Side-chain swaps in a minibinder against a mycobacterial Aha1-like protein

A tryptophan, its broad indole ring set among the charged and aliphatic side chains of a helical surface, was the most distinctive residue of the site. Nearby lay a loop rich in hydrophobic residues. Both belonged to the target, the Activator of Hsp90 ATPase homologue 1/2-like C-terminal domain-containing protein from Mycobacteriaceae.

Target sequence: MTRVERYFPHPPQAVWDAILNPSSWWESPEKAAEIAVGTTFELKTIPVMGTRFSGTFHIEILDVVPCARLVTSLVALAQQGEPARWERHTTFREHEGGTLVTVVNAGVDTSDPGERLLLRAVKDLQEWELHGVAELLNRPRP

Starting minibinder, 86 residues: GLSSDPKVVKELGVDQPLNEESLSQMRKVRKKVRKEKKEKGIRELPARIKLPNGKDVDMTAFASDDGDMSFFVKHDGEILEQYVID

Predicted starting complex, target first:
């Protein structure tokens, strides 16, 4: 299990919209960024050296509370062999006049060295993406 | 951009394990990023890493909260690969 947490001095709606921006997260031109239970799609991310991960997740949306909670299943599609599978729980909570975002990846087999490495890589990528979202939200508008 | 183009990945050499020279360069960058994070709250720096095939490749070095370090390979505005070191 991994946990990534970041505070944003912005309201939950703004943080939700920035994190779930379809042009930032989804490379499928046919996905309309509909965030609804039962929606499935592929999300292209980054291959990880030393793992079987192809760089593509198959995602299903399991639960949605707008501006508050998103639960997805993830299948880390493998170039060969069995894919890793887990759930990602993202919460958005009002905190000190802004928003506290928490991302938890749970259900990964921690006995497999390749899946442990993938989990570390996903955590780092999530932290990096949230750092980029914060920089975007904090920039003055021209 | 095609972030998973096999020809680009192979040409840059990012489909191969790192050698000790590449890792040594990454560890030096890690030290710099950790210092900038501690002193200024800066969590990422650009890096240029020489890979085993002799090519210099642009990367973004990012420090996670738990002490892990990732290097994200950049090419023509796209991210092609990720390396994790601790």
């Amino acid at each position: 299990m991994t946990r990534v947490e970041r505070y944003f001095p912005h309201p939950p709606q703004a943080v939700w919209d920035a994190i779930l921006n379809p042009s930032s997260w989804w490379e499928s031109p046919e996905k309309a960024a509909e965030i609804a239970v039962g929606t499935t799609f592929e999300l292209k991310t980054i291959p990880v050296m030393g793992t079987r991960f192809s760089g593509t997740f198959h995602i299903e949306i399991l639960d949605v509370v707008p501006c508050a909670r998103l639960v997805t299943s993830l299948v880390a599609l493998a170039q060969q062999g069995e894919p890793a599978r887990w759930e990602r729980h993202t919460t958005f909570r009002e905190h000190e006049g802004g928003t506290l975002v928490t991302v938890v990846n749970a259900g990964v087999d921690t006995s497999d060295p390749g899946e442990r490495l993938l989990l570390r890589a996903v955590k780092d990528l999530q932290e990096w993406e949230l750092h980029g979202v914060a920089e975007l939200l904090n920039r003055p508008r021209p | 951009g095609l972030s998973s183009d096999p020809k680009v990945v192979k040409e840059l050499g990012v489909d191969q394990p790192l050698n000790e020279e590449s890792l040594s360069q990454m560890r030096k960058v890690r030290k710099k990023v950790r210092k900038e994070k501690k002193e200024k709250g800066i969590r990422e720096l650009p890096a240029r890493i020489k890979l085993p095939n002799g090519k210099d490749v642009d990367m973004t070095a990012f420090a996670s909260d738990d002490g892990d370090m990732s290097f994200f390979v950049k090419h023509d505005g796209e991210i092609l690969e990720q390396y994790v070191i601790d």

All structures and effects on binding were computed rather than measured. In the starting model, binder F62, F72 and I79 gathered around that tryptophan, target W128. Binder S64, D66, D68 and S70 faced a charged patch formed by target R120, K123 and D124, while the binder's fourth strand ran along the target loop from I46 to M49. Each design was built from and compared with the template, meaning the best design so far. All swaps were in the binder.

1. D15->W + S70->N + Q82->M was expected to hurt binding. The new tryptophan reached target G50 and L117, but position 70 lost its hydrogen bond to target D124. Methionine kept the backbone pairing with the target loop, yet had no amide to bond to the backbone of target A121. The pose also shifted, and the lost hydrogen bonds may have outweighed the added packing.

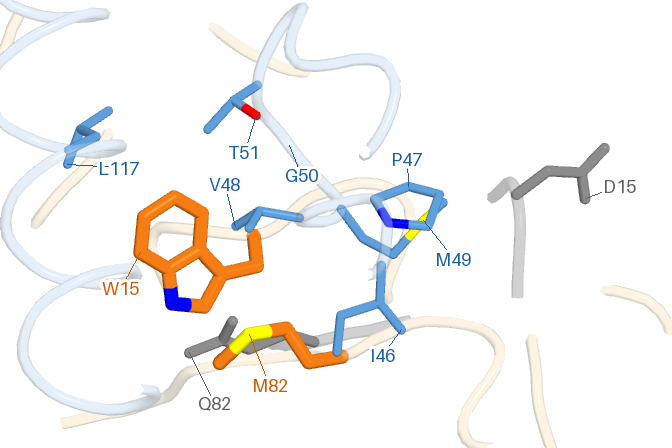
Q82->M and D15->W near target I46, V48, G50 and L117, with old side chains gray, new ones orange and target residues blue. Dashes in these pictures mark polar contacts in a single prediction; the text follows the consensus of the predictions, so the two can differ.

2. F62->G + D68->E was expected to hurt severely, and the binder could not be placed with confidence. Glycine removed a second-strand ring that had covered target E127, W128 and H131. Glutamate kept the charge that had paired with target R120 and K123, so the missing ring seemed the likelier cause.

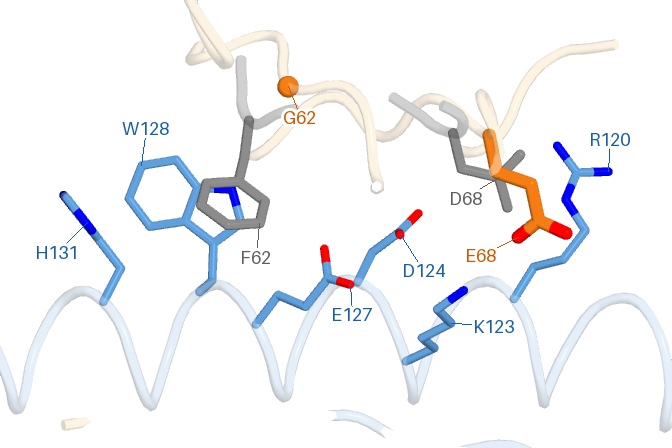
D68->E and F62->G with target R120, K123, E127, W128 and H131.

3. With R43->H + S64->D + D68->I, predicted binding suffered badly, and no reliable pose emerged. In the template, binder R43 had formed a salt bridge with target E127, S64 had hydrogen-bonded to target D124, and D68 had paired with target R120 and K123. Together the swaps probably spoiled this match of polar groups.

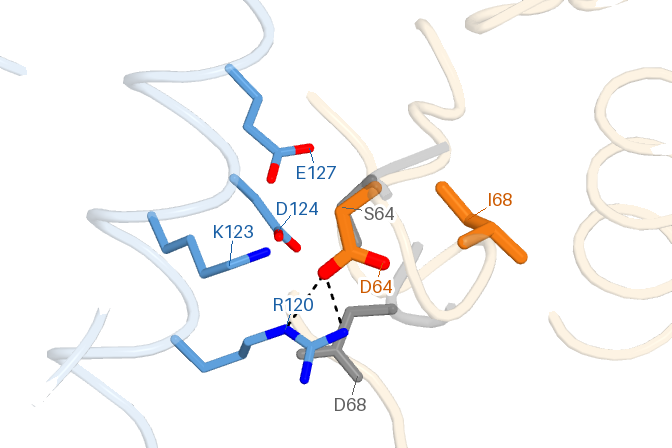
S64->D and D68->I beside target R120, K123, D124 and E127.

4. M69->V + L80->K was expected to help, and this design became the template. Before and after, position 69 only grazed the target helix, and position 80 only brushed target I46 and P47. Binder I85 gained a backbone hydrogen bond to target R120, but the swapped residues' own contacts did not explain the gain.

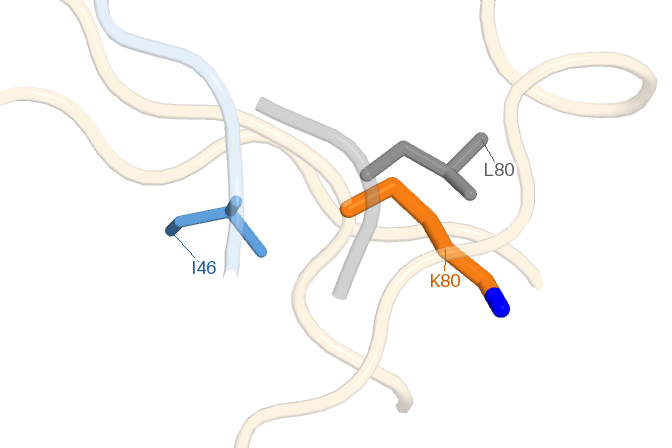
L80->K next to target I46.

5. G1->V + D65->H was expected to hurt. The first residue found no stable partner in either form. In its loop, histidine kept the backbone hydrogen bond to target E127 and removed a close pairing of like charges, but no longer packed against that residue. Binder S64 also lost a hydrogen bond to target K123.

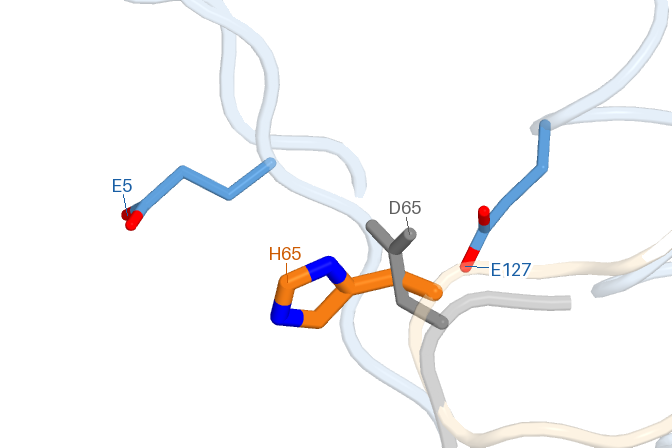
D65->H with target E5 and E127.

6. I79->L was expected to make little difference, so the template stood. This fourth-strand position kept its contact with target I46 and exchanged target W128 for L125. Either aliphatic isomer apparently suited the hydrophobic surface, although binder Q82 lost its backbone pairing with the target loop.

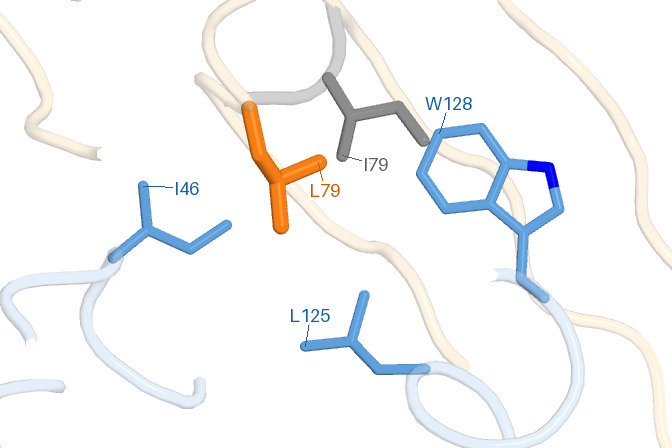
I79->L among target I46, L125 and W128.

7. The combination D15->L + F72->L + E81->G was expected to hurt. On the third strand, leucine at 72 still touched target W128 but no longer reached target L125. Glycine gave up packing against target M49 and may have loosened the fourth strand. A new contact between binder L15 and target I46 evidently did not compensate.

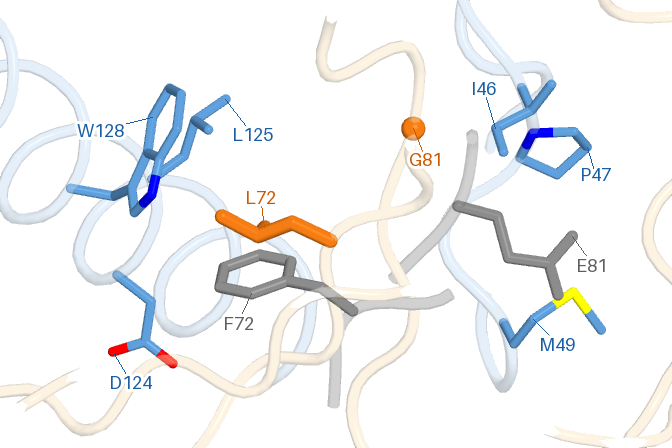
F72->L and E81->G with target I46, M49, L125 and W128.

8. E44->G + F62->D + D66->F was expected to do great harm, and gave no trustworthy pose. Binder E44 had only skimmed target W128 in this template, whereas D66 had formed a salt bridge with target K123. Aspartate at 62 replaced a ring lying against target E127 and W128, plausibly adding repulsion where there had been packing.

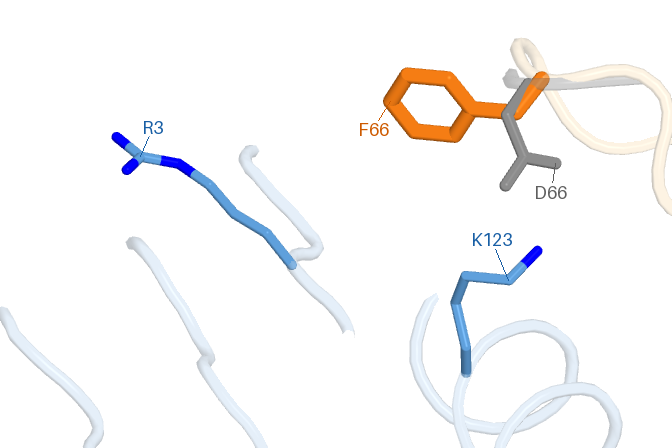
D66->F near target R3 and K123, with the variant laid onto the earlier design's pose.

9. On its own, G1->M was expected to hurt. The terminal glycine had made no lasting contact, and methionine only brushed target S23. So faint a contact offered no clear explanation.

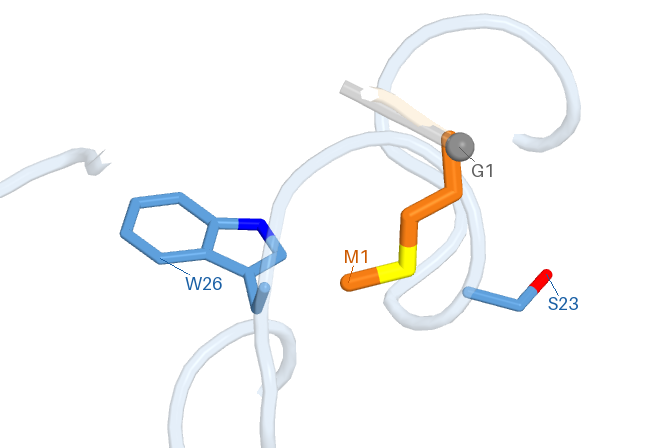
G1->M near target S23 and W26.

10. G1->L was expected to hurt greatly. Leucine scarcely reached target W26, while binder Q82 lost its backbone hydrogen bonds with target P47 and M49. Valine, methionine and leucine had now all appeared here in poorer designs, suggesting that the terminus was better left small and flexible.

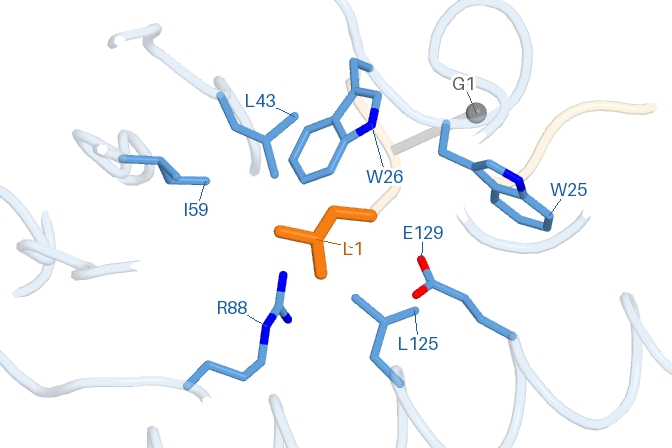
G1->L near target W25, W26 and L125, with the old binder laid onto the new pose.

11. For L2->S + F72->N + Q82->N, the expected harm was large, and the binder's placement was uncertain. Binder L2 had lacked a steady partner, but F72 had rested on target L125 and W128, a surface ill suited to a small polar amide. Shortening Q82 may also have put the backbone of target A121 out of reach.

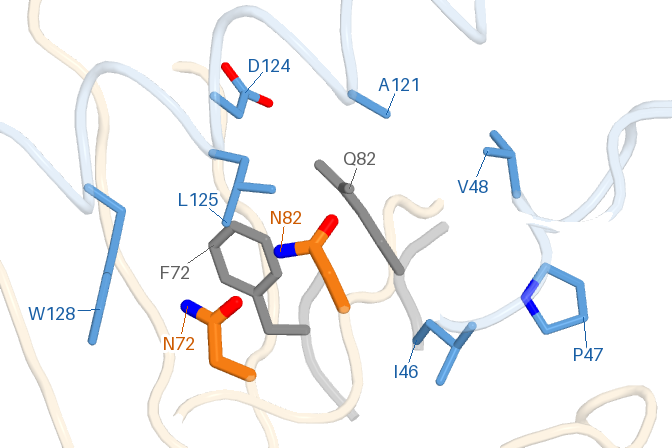
Q82->N and F72->N with target I46, A121, L125 and W128.

12. V14->I + E21->L + K80->V was expected to help, and all three swaps were carried forward. Neither I14, in a binder loop, nor L21, in its second helix, held a steady target contact, and V80 remained at the fringe of target I46 and P47. Binder F72 gained packing against target I46. Valine's preference for strands may have contributed, but no swap was isolated.

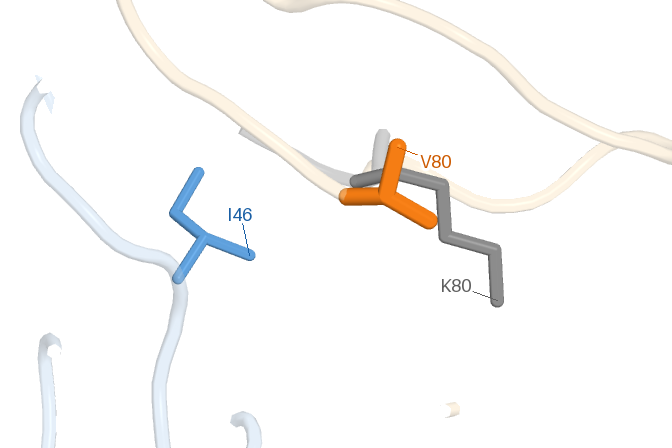
K80->V beside target I46.

13. F62->N + D68->M was expected to hurt badly, leaving no dependable model of the complex. The swaps removed both the ring that had lain on target E127 and W128 and the charge that had attracted target R120 and K123. Either loss could have been responsible.

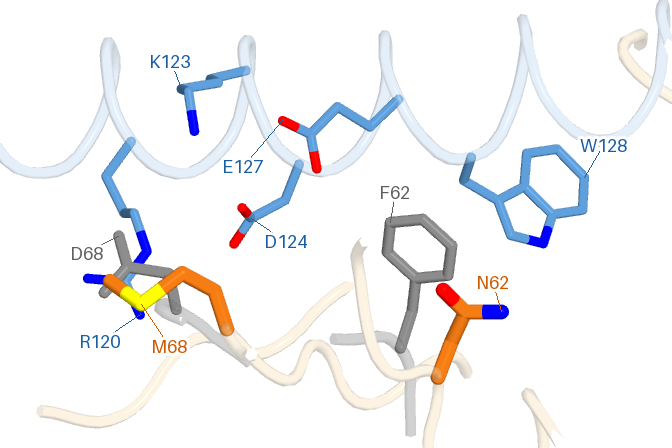
D68->M and F62->N with target R120, K123, E127 and W128.

14. Together, S4->I + P6->E + Q82->I were expected to hurt severely. The first two positions made little or no target contact. Glutamine at 82 had linked target I46, P47 and M49 in the loop with A121 in the helix, whereas isoleucine held none of them. The binder shifted, and its D68 lost the salt bridge to target K123.

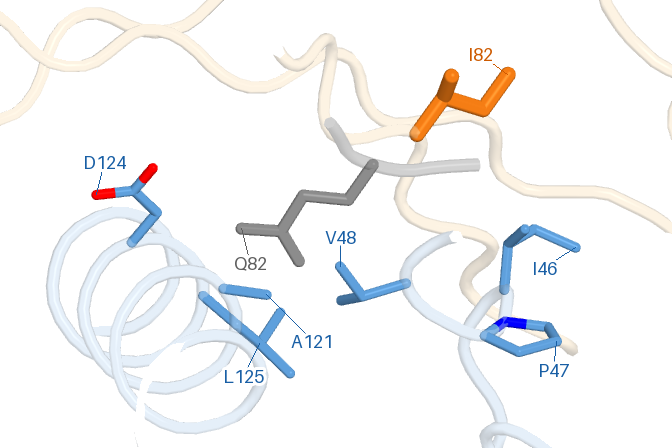
Q82->I with target I46, P47, V48 and A121.

15. The single swap E81->A was expected to help, and it entered the template. Alanine packed against target M49 as glutamate had, suggesting that a small nonpolar group served this hydrophobic neighbour better than a charged one. The gain may also have been indirect, since binder L2 settled onto target T45 and I46, and binder S4 hydrogen-bonded to the backbone of target S54.

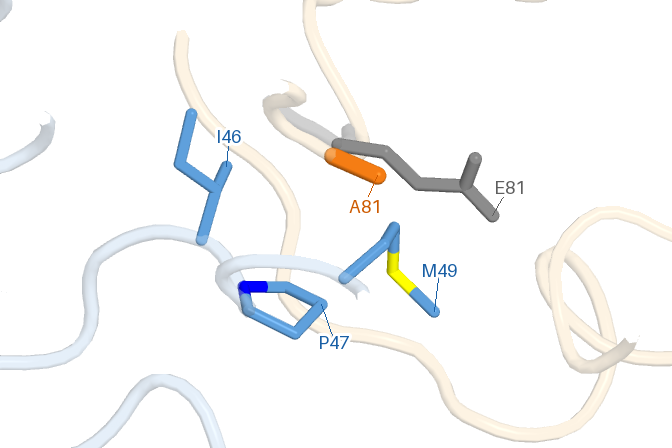
E81->A beside target I46, P47 and M49.

16. L2->M + Q82->N was expected to hurt. Methionine kept leucine's contacts and added target L125. Asparagine preserved the backbone pairing with the target loop but, being a methylene shorter than glutamine, lost both packing and hydrogen bonding with target A121. As in design 1, this pointed to a need for both length and an amide at 82.

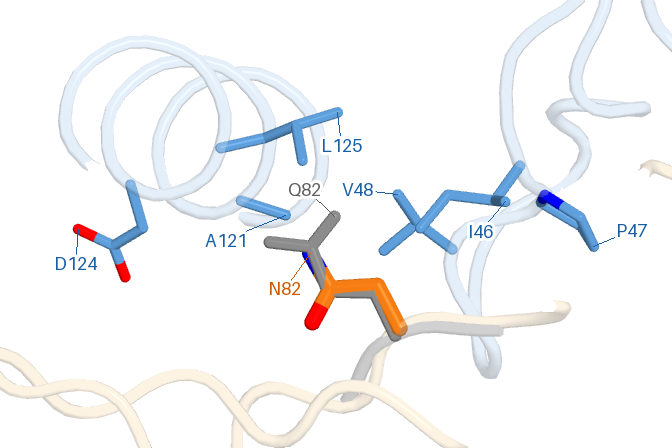
Q82->N with target I46, P47, V48 and A121.

17. With S3->N + S64->D + S70->A, predicted binding was badly hurt. Position 3 stayed peripheral, but the serines at 64 and 70 both gave up hydrogen bonds to target D124. The new aspartate formed a salt bridge with target K123, yet sat close to target D124 and E127, where repulsion probably outweighed that attraction.

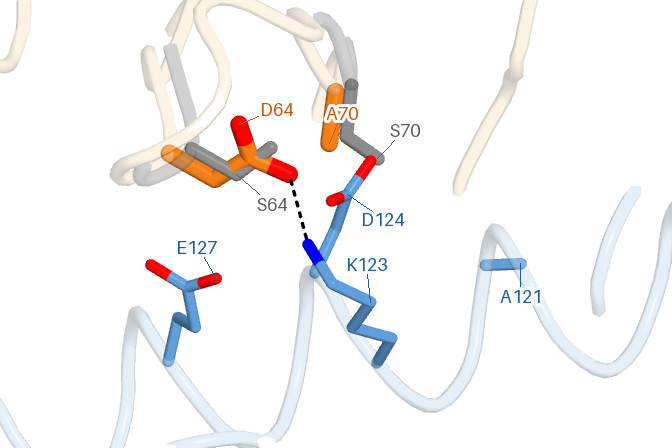
S64->D and S70->A facing target K123, D124 and E127.

18. L2->F + I14->V + S64->E was expected to hurt greatly. Phenylalanine extended its packing to target L125 and W128, and valine rested on target M49. Glutamate, however, replaced serine's hydrogen bonds to target K123 and D124 with a negative charge pressed against target D124 and E127. Extra hydrophobic contact seemingly could not pay for that mismatch.

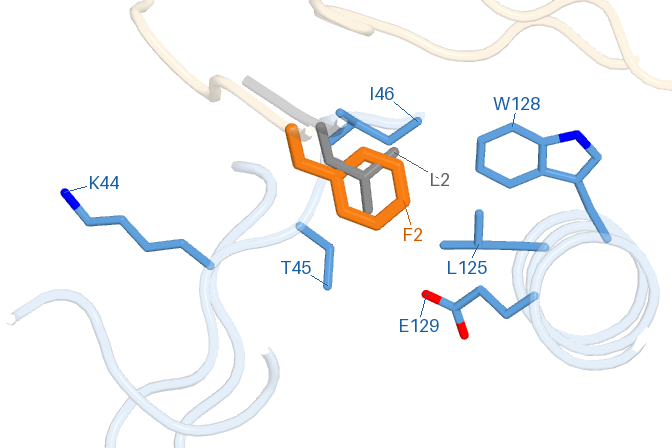
L2->F with target T45, I46, L125 and W128.

19. I14->W + V80->I + V84->D was expected to hurt severely. Positions 14 and 80 remained marginal to the interface. Aspartate at 84, just beyond the fourth strand, gained a salt bridge with target R120 but lost valine's packing on target L117 and came close to target D124. Again, a new acid near that aspartate was a plausible cause.

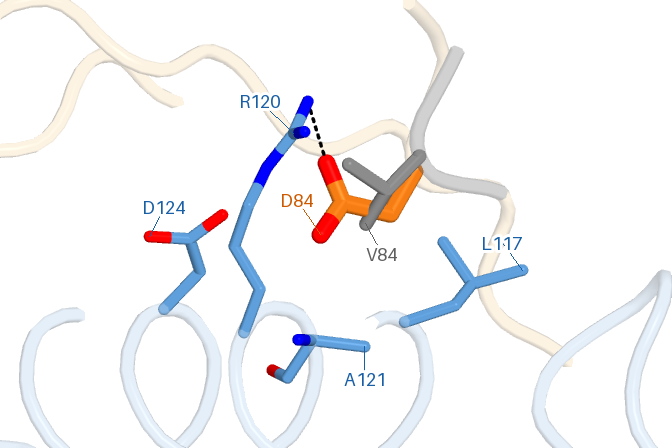
V84->D among target L117, R120, A121 and D124.

Design 15 was the best overall, with a confidently modelled interface and far better predicted binding than the start. It differed from the start by V14->I + E21->L + M69->V + L80->V + E81->A.

Final sequence: GLSSDPKVVKELGIDQPLNELSLSQMRKVRKKVRKEKKEKGIRELPARIKLPNGKDVDMTAFASDDGDVSFFVKHDGEIVAQYVID

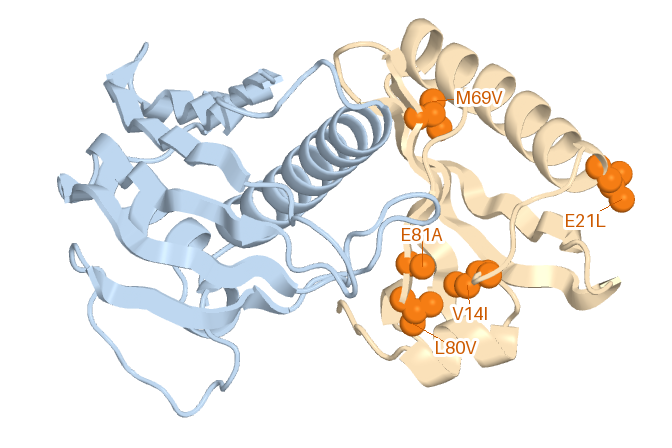
The whole final complex, with the target pale blue, the binder pale orange and side chains that differ from the start as orange spheres.

Against this target, the predictions favored aromatic rings at binder positions 62 and 72 to cover target W128, supported by isoleucine or leucine at 79. They favored glutamine at 82 to link the target's loop and helix, alanine at 81 against target M49, and valine at 84 against target L117 and A121. Across the charged patch, the preferred binder offered small neutral hydrogen-bonding side chains at 64 and 70 for target D124, aspartates at 66 and 68 for the basic pair of target R120 and K123, and arginine at 43 for target E127. Most of these preferences were inferred from combined swaps and so remained tentative.

The predictions disfavored losing either aromatic ring, replacing the glutamine, putting a bulky hydrophobic residue at position 1, or adding an acid at 64 or 84, even when it gained a salt bridge. The designs expected to help kept the central side chains and altered only positions at the edge of the interface or away from it.